Scientist: The target is transcription factor E from Methanococcoides burtonii.

Target sequence: MTDSNDPVVRGYLLQLIGEEGIEMIENMPEGEVTDEQIAEASGVMLNIVRRTLFIMNENNLAVCRRERDSSSGWLTYLWQLDLSDIESHLVKEKKRITKNLEIRYNFEVDSVFYTCPEGCVRFEFKEASKCEFMCPACGEDMMFEDNSVMVKKLRDRLDALEASS

Starting minibinder: GLSSSERKKNLFNEFFIVKAKVLIEALWLMSEVEKGDKKLKKAQKKYKKLLKEVKKSDEKASDEQEELLKELKDFVKKNAPHFFIEV

Co-folded model of the target and the binder:
Amino acid sequence: MTDSNDPVVRGYLLQLIGEEGIEMIENMPEGEVTDEQIAEASGVMLNIVRRTLFIMNENNLAVCRRERDSSSGWLTYLWQLDLSDIESHLVKEKKRITKNLEIRYNFEVDSVFYTCPEGCVRFEFKEASKCEFMCPACGEDMMFEDNSVMVKKLRDRLDALEASS
Amino acid sequence: GLSSSERKKNLFNEFFIVKAKVLIEALWLMSEVEKGDKKLKKAQKKYKKLLKEVKKSDEKASDEQEELLKELKDFVKKNAPHFFIEV
């Protein structure tokens, strides 16, 4: 029941493969086809078709089958869409977002930061002390940054994601 | 429980909300570093308002959500790079 015209599916696909990728999918021939056949049918440039198919395959939205010509040994790659597992993709995307937020959360908790009034740089204590707490870009004194609000917001976002499980 | 379609919609809505809030909060954090920068505070208010409007829309909400996220992401990368989190 997955449909590229479904607003949720379309929105997710748009984020993943962009407008040209959507154009590729909407004009893709039925059945198993080569990347060149897809480019011809859709009007999308071959290099973009190949990039889009690679992205989709990495996310289990397209499958590739190899076919060998027994006489020449030449390999042909045949592509077909598989949009049936969009829910698995959304779960994978949630895991990616959570991981990125966790990495940043730990970085913010484990560090002491200094910034200049102009916001040119944001250094940890060690880097800030090497420049004697003088911003190398604007020359202003660097000040301790209280990042406790950022830490709290990151924690709130992580908790919200975990609660959706 | 929830149907497969309802689970997909719930997950997608949660991603949009989290991503938008993270990016809007980056603008707020930058405005706290550059106290008195009204441009950043005005931008934060603009995107909070746009977020509320998209959440109320029934039609093409996913397309509007993705367009908002792209615009907001680009704005944050340009104006609050130190607080940008790739989401």
């Amino acid at each position: 029941m997955t449909d590229s015209n479904d607003p949720v599916v379309r929105g997710y696909l748009l984020q993943l493969i962009g407008e040209e990728g959507i154009e590729m999918i909407e004009n893709m021939p039925e059945g198993e086809v080569t990347d060149e056949q897809i480019a011809e049918a859709s009007g999308v440039m071959l290099n973009i078709v190949r990039r889009t198919l690679f992205i989709m395959n990495e996310n289990n939205l397209a499958v590739c089958r190899r076919e060998r010509d027994s006489s020449s040994g030449w390999l042909t790659y045949l592509w077909q869409l598989d949009l049936s597992d969009i829910e698995s993709h959304l779960v994978k995307e949630k895991k990616r977002i959570t991981k990125n937020l966790e990495i940043r959360y730990n970085f913010e908790v484990d560090s002491v930061f200094y910034t200049c009034p102009e916001g040119c740089v944001r250094f940890e204590f060690k880097e800030a002390s090497k420049c004697e707490f003088m911003c190398p870009a604007c020359g202003e004194d660097m000040m301790f940054e209280d990042n406790s609000v950022m830490v709290k917001k990151l924690r709130d976002r992580l908790d919200a994601l975990e609660a959706s499980s | 429980g929830l149907s497969s379609s309802e689970r997909k919609k719930n997950l997608f809505n949660e991603f949009f909300i989290v991503k938008a809030k993270v990016l809007i909060e980056a603008l707020w954090l930058m405005s706290e570093v550059e106290k008195g920068d009204k441009k950043l505070k005005k931008a934060q208010k603009k995107y909070k308002k746009l977020l509320k409007e998209v959440k109320k829309s029934d039609e093409k909400a996913s397309d509007e959500q993705e367009e908002l996220l792209k615009e907001l992401k680009d704005f944050v990368k340009k104006n609050a790079p130190h607080f940008f989190i790739e989401v």

All structures and binding outcomes here are computed rather than measured.

The first variant swaps F12I in the binder's first helix and V87E at its C-terminus. What happens?

Colleague: Predicted affinity decreases sharply. In the starting design, F12 rests against target G11 and Y12, and the backbone of V87 hydrogen-bonds to target R96. The variant cannot be placed reliably on the target. Losing the aromatic ring or adding a charge could be responsible, but the effects are inseparable. The starting design remains the incumbent, our best so far.

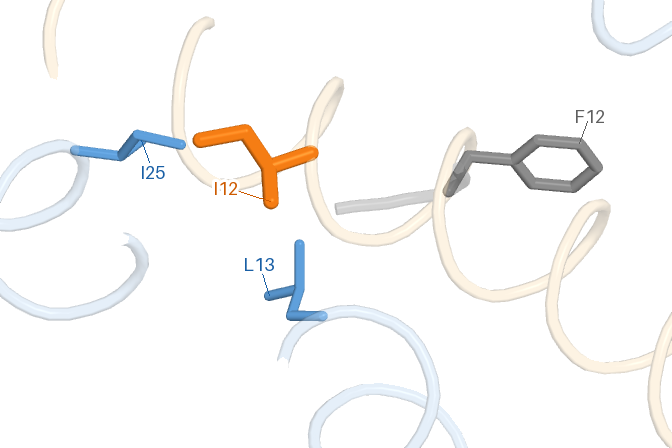
F12I near target L13 and I25, with the old binder overlaid on the new pose, the old side chain gray, the new one orange and target residues blue. Throughout, dashed lines are the polar contacts of just the one model drawn; only those that persist from model to model count as bonds in the text.

Scientist: What about E25D, further along the first helix?

Colleague: Predicted binding is much weaker, so the incumbent stays. Binder E25 lies against target K153. Aspartate keeps the charge with one methylene less, but this variant has no dependable pose, so its contacts cannot explain the drop.

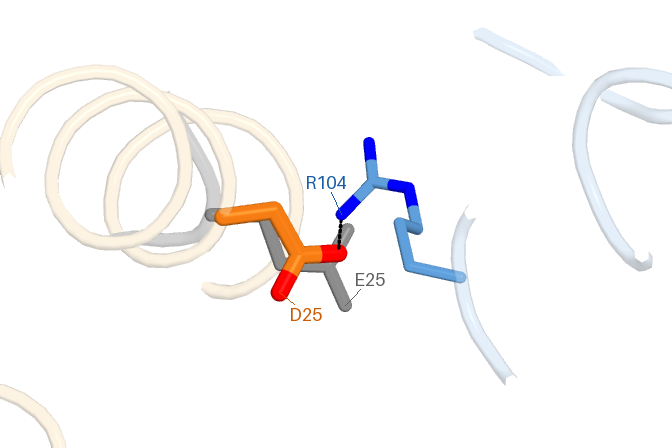
E25D near target R104, with the old binder overlaid on the new pose.

Scientist: And V18L, in the same helix?

Colleague: It is expected to be a weaker binder. V18 touches target L161, while leucine also reaches I97 and R157. However, binder V22 loses target R157, and binder M30 loses target G119. The extra bulk may disturb how the rest of the helix sits. Valine stays.

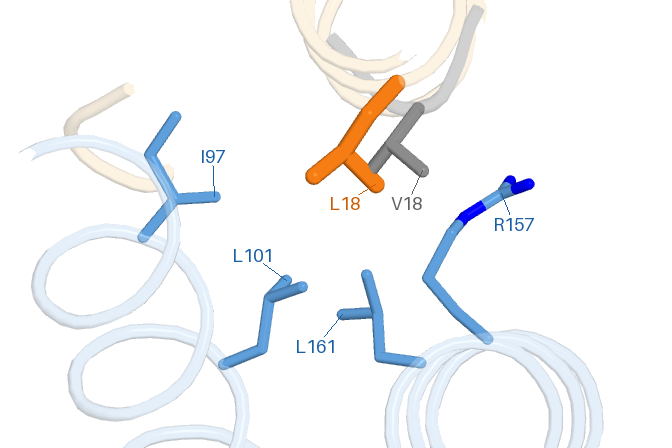
V18L among target I97, L101, R157 and L161.

Scientist: How do V22Q and L29F, both in that helix, fare together?

Colleague: Predicted affinity decreases greatly, and neither is kept. V22 nestles against target L101 and R157, and L29 against target M150. The variant's placement is uncertain. A polar amide in a largely greasy site or an oversized ring could each be costly.

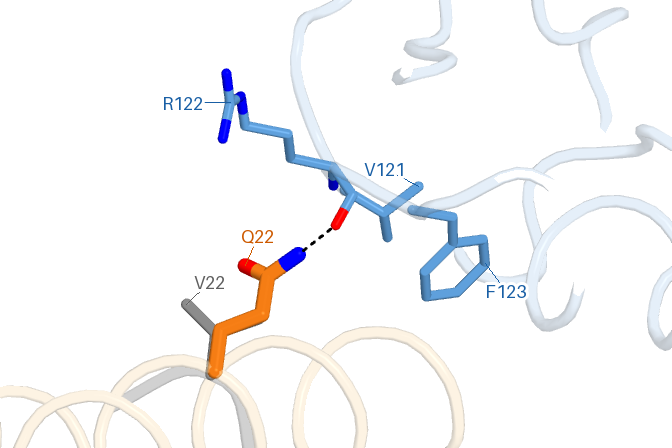
V22Q near target V121, R122 and F123, with the old binder overlaid on the new pose.

Scientist: What does F15Y do in the first helix?

Colleague: Predicted binding is about the same, so the incumbent holds. F15 contacts target L90, E93, K94 and I97. Tyrosine adds hydrogen bonds to the backbone of L90 and K94, but the pose shifts and binder K19 loses its salt bridge to target E93. Gains and losses may cancel.

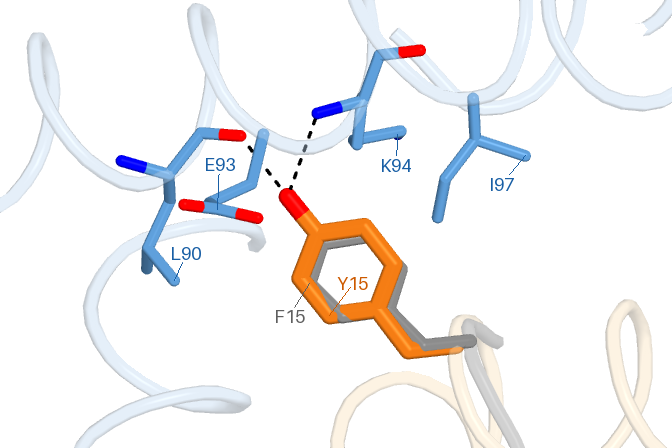
F15Y beside target L90, E93, K94 and I97, with the old binder overlaid on the new pose.

Scientist: And K60A, in the loop before the third helix?

Colleague: Predicted affinity increases, making this the incumbent. The lysine has no consistent partner, whereas alanine sits against target P7, and binder K8 gains a salt bridge to target D6. A small nonpolar group plausibly suits the proline ring better than a long, charged one.

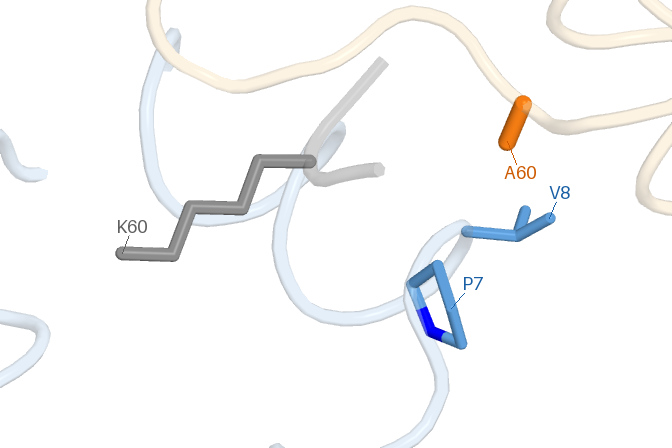
K60A beside target P7 and V8, with the old binder overlaid on the new pose.

Scientist: Suppose we combine E25D with two loop swaps, E34K and F83Y?

Colleague: Predicted binding is stronger, and all three carry forward. In the incumbent, E25 touches target K153 and forms a salt bridge with R157; D25 bridges to both. E34 only grazes target E118, while K34 meets E118 and G119 with a more suitable charge. Y83 keeps the ring's contacts with target R122 and M150 and adds a hydrogen bond to E145. No single swap can take the credit, and since E25D alone fares badly in the starting design, its effect may depend on context.

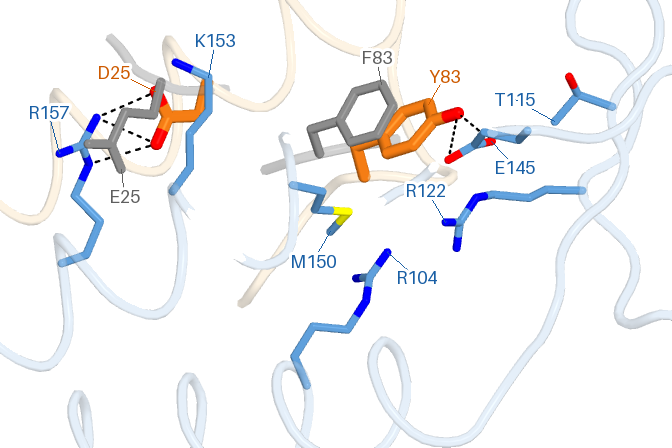
F83Y and E25D with target R122, E145, M150, K153 and R157.

Scientist: What comes of E66L in the third helix?

Colleague: Predicted affinity is essentially unchanged, so the swap is not adopted. E66 only brushes target Q15, while leucine lies against G11 and Q15. Losses elsewhere, including binder F12's contact with target Y12, may offset that.

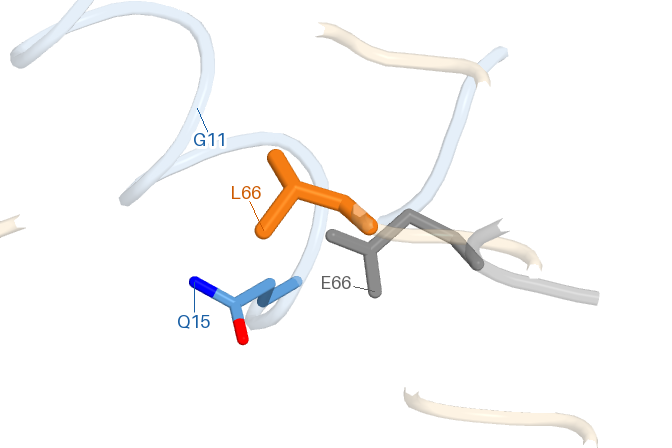
E66L beside target G11 and Q15.

Scientist: How about H82E and E86K in the binder's tail?

Colleague: There is no clear change in predicted binding, and the incumbent stands. H82 hydrogen-bonds to the backbone of target G119 and C120 and touches V121 and R122; of these, glutamate keeps only R122. The binder's backbone bonds, from position 82 to target R104 and from 86 to target N100, survive, which may explain the tolerance.

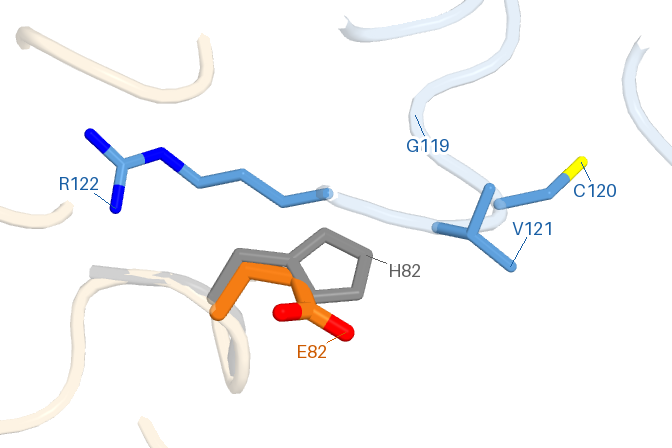
H82E beside target G119, C120, V121 and R122.

Scientist: And H82N, paired with K45I in the second helix?

Colleague: That is expected to be a far weaker binder, so both are dropped. K45 has no regular target contact, while H82 engages target G119 through R122. No trustworthy pose emerges, and since the variant with glutamate at 82 is tolerated, losing histidine is not a sufficient explanation.

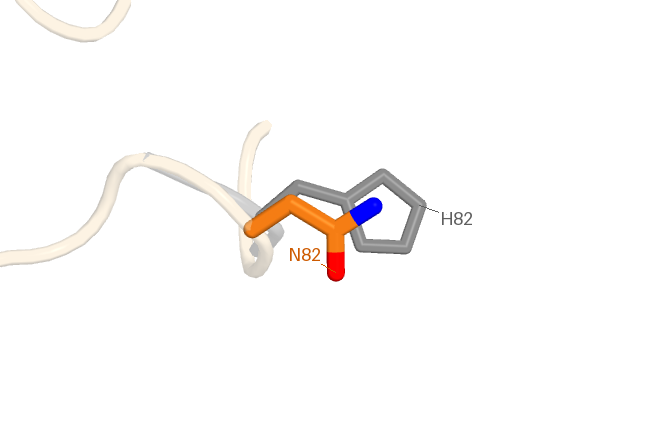
H82N, with the old binder overlaid on the new pose and no target residue close enough to draw.

Scientist: What about F15L in the first helix with E67K in the third?

Colleague: Predicted affinity increases, and this becomes the incumbent. L15 keeps phenylalanine's contacts with target L90, E93 and K94 but gives up L161, while binder L11 and F12 gain target V91 and L90, respectively. E67 has no stable partner, whereas K67 forms a salt bridge with target E19. Both the charge reversal and the repacking could contribute.

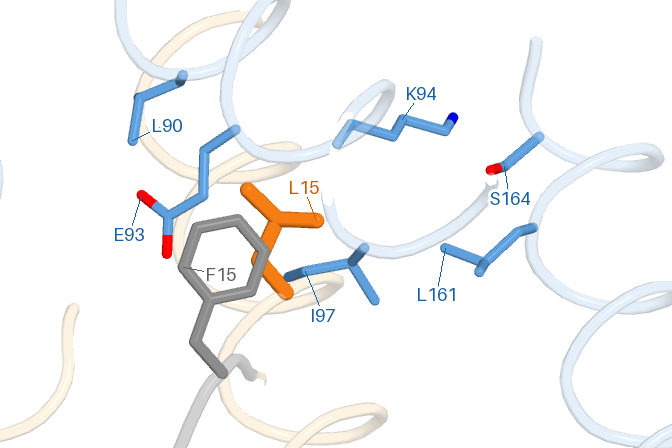
F15L among target L90, E93, K94, I97 and L161.

Scientist: Take K8N in the first helix, plus H82Y and E86W in the tail. What follows?

Colleague: Predicted binding is weaker, so none is retained. N8 touches target E87 and L90 but lacks lysine's salt bridge to target D6. Y82 extends histidine's hydrogen bonding to the backbone of target C120 and V121, and W86 simply keeps the backbone bond to target N100. Binder E14 also loses its salt bridge to target K94, so lost charge pairs may outweigh the gains.

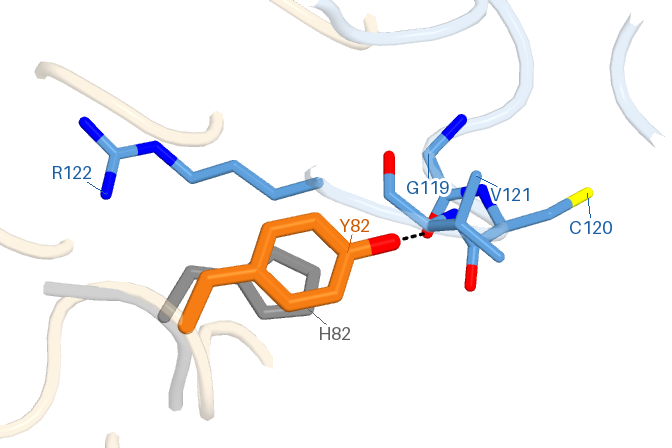
H82Y beside target G119, C120, V121 and R122.

Scientist: And V33F at the end of the first helix, with D37G in the following loop?

Colleague: Predicted affinity decreases steeply, leaving the incumbent in place. V33 skims target T115, C116, P117 and G119, and D37 has no lasting contact. The variant has no convincing docked arrangement. The ring might crowd that target loop, or glycine might loosen the binder's own.

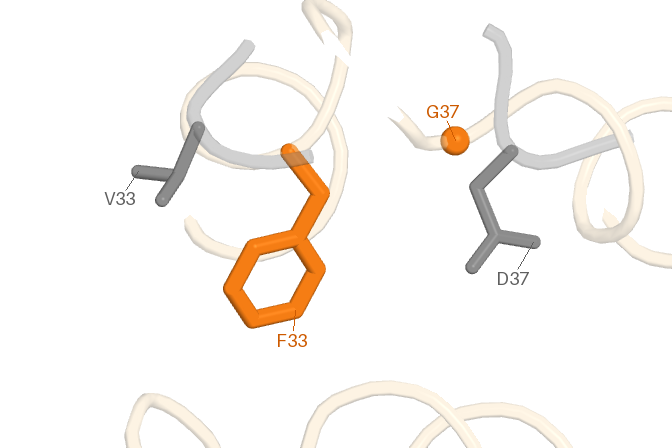
V33F and D37G, with the old binder overlaid on the new pose and no target residue close enough to draw.

Scientist: What does E14S do in the first helix?

Colleague: Predicted binding hardly moves, and E14 stays. Glutamate forms a salt bridge with target K94 and a hydrogen bond with S164, while serine only just reaches S164. Perhaps those polar contacts gain little over interactions with water.

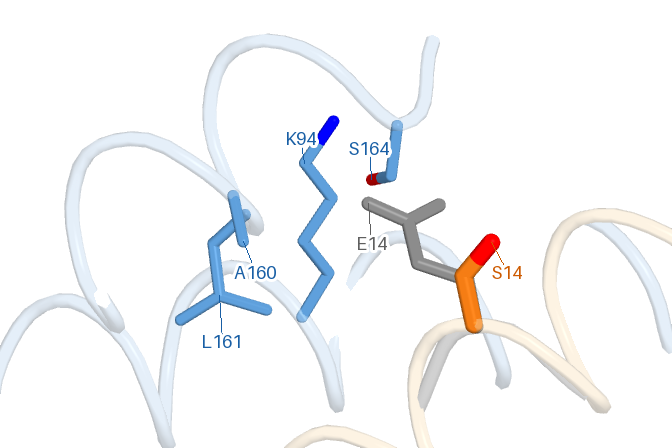
E14S near target K94, A160, L161 and S164.

Scientist: How about K21L in the first helix, K67Y in the third and Y83K in the tail?

Colleague: The variant is expected to bind about as well as the incumbent, which stays. L21 still touches target R157 without lysine's like charge. Y67 forfeits the salt bridge to target E19. K83 trades tyrosine's packing and hydrogen bond for a salt bridge to target E145, but sits near the target's positive R122. These effects may balance.

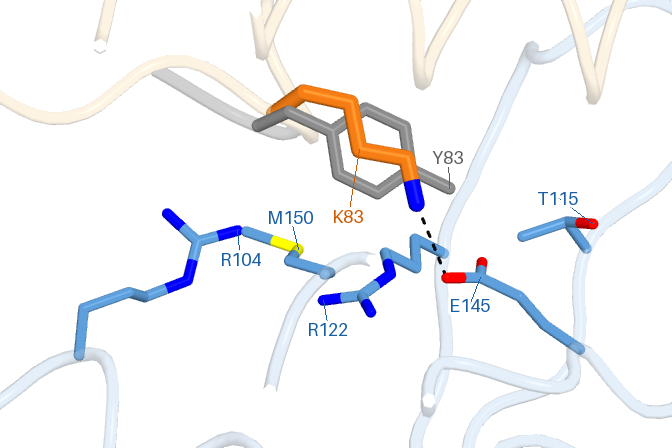
Y83K among target R104, T115, R122, E145 and M150.

Scientist: And D63E in the third helix?

Colleague: Predicted affinity stays roughly level, so D63 remains. Both acids form a salt bridge with target R10, though glutamate loses the contact with target L14. The charge pair seems to accommodate either length.

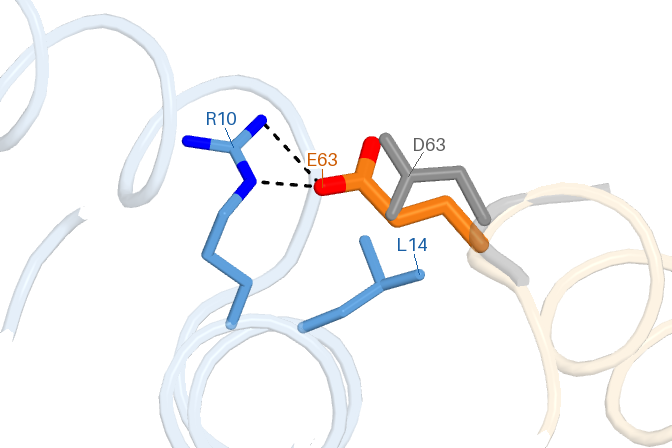
D63E beside target R10 and L14.

Scientist: What does E66L do on the present incumbent?

Colleague: Predicted binding is stronger, and the swap is kept. Here E66 contacts target G11 and L14, and leucine covers both plus Q15. In the earlier, neutral variant, leucine lacks the L14 contact. The intervening F15L and E67K swaps may position the helix so that the two leucines meet.

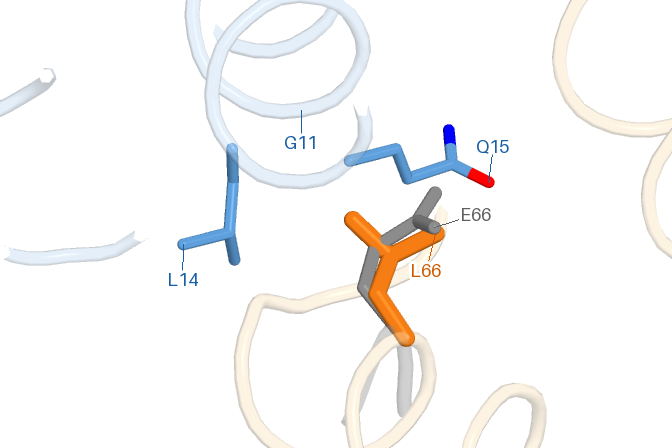
E66L beside target G11, L14 and Q15.

Scientist: Which design is best overall?

Colleague: That one, with predicted binding far stronger than the starting design's. It carries F15L, E25D, E34K, K60A, E66L, E67K and F83Y.

Final sequence: GLSSSERKKNLFNELFIVKAKVLIDALWLMSEVKKGDKKLKKAQKKYKKLLKEVKKSDEAASDEQLKLLKELKDFVKKNAPHYFIEV

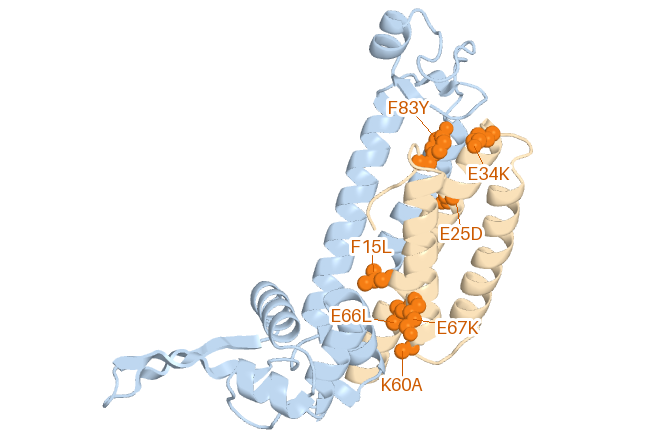
The final complex, with the target pale blue, the binder pale orange and side chains that differ from the start as orange spheres.

Scientist: So what does this target want from a binder?

Colleague: The predictions favor a nonpolar face along the binder's first helix. L11, F12 and L15 gather around target L90, V18 and V22 meet target L161 and L101, and W28 and L29 cover target V149 and M150. They also favor a small residue at binder position 60 against target P7, and leucine at 66 when it can reach target L14.

Complementary charges surround that face in the best design: binder R7, K8, K19, K34 and K67 meet target E87, D6, E93, E118 and E19, respectively. Binder D25 pairs with target K153 and R157, and either acid at 63 pairs with target R10. The tail holds target R96, N100 and R104 through its backbone, while binder Y83 offers a ring to target M150 and a hydrogen bond to target E145.

The predictions disfavor leucine in place of valine at binder position 18, and E25D alone in the starting design. They also caution against a polar residue at 22, aromatic bulk at 29 or 33, and losing F12 or K8, although those warnings come only from combined swaps. Added contacts are favored mainly when the rest of the interface stays seated.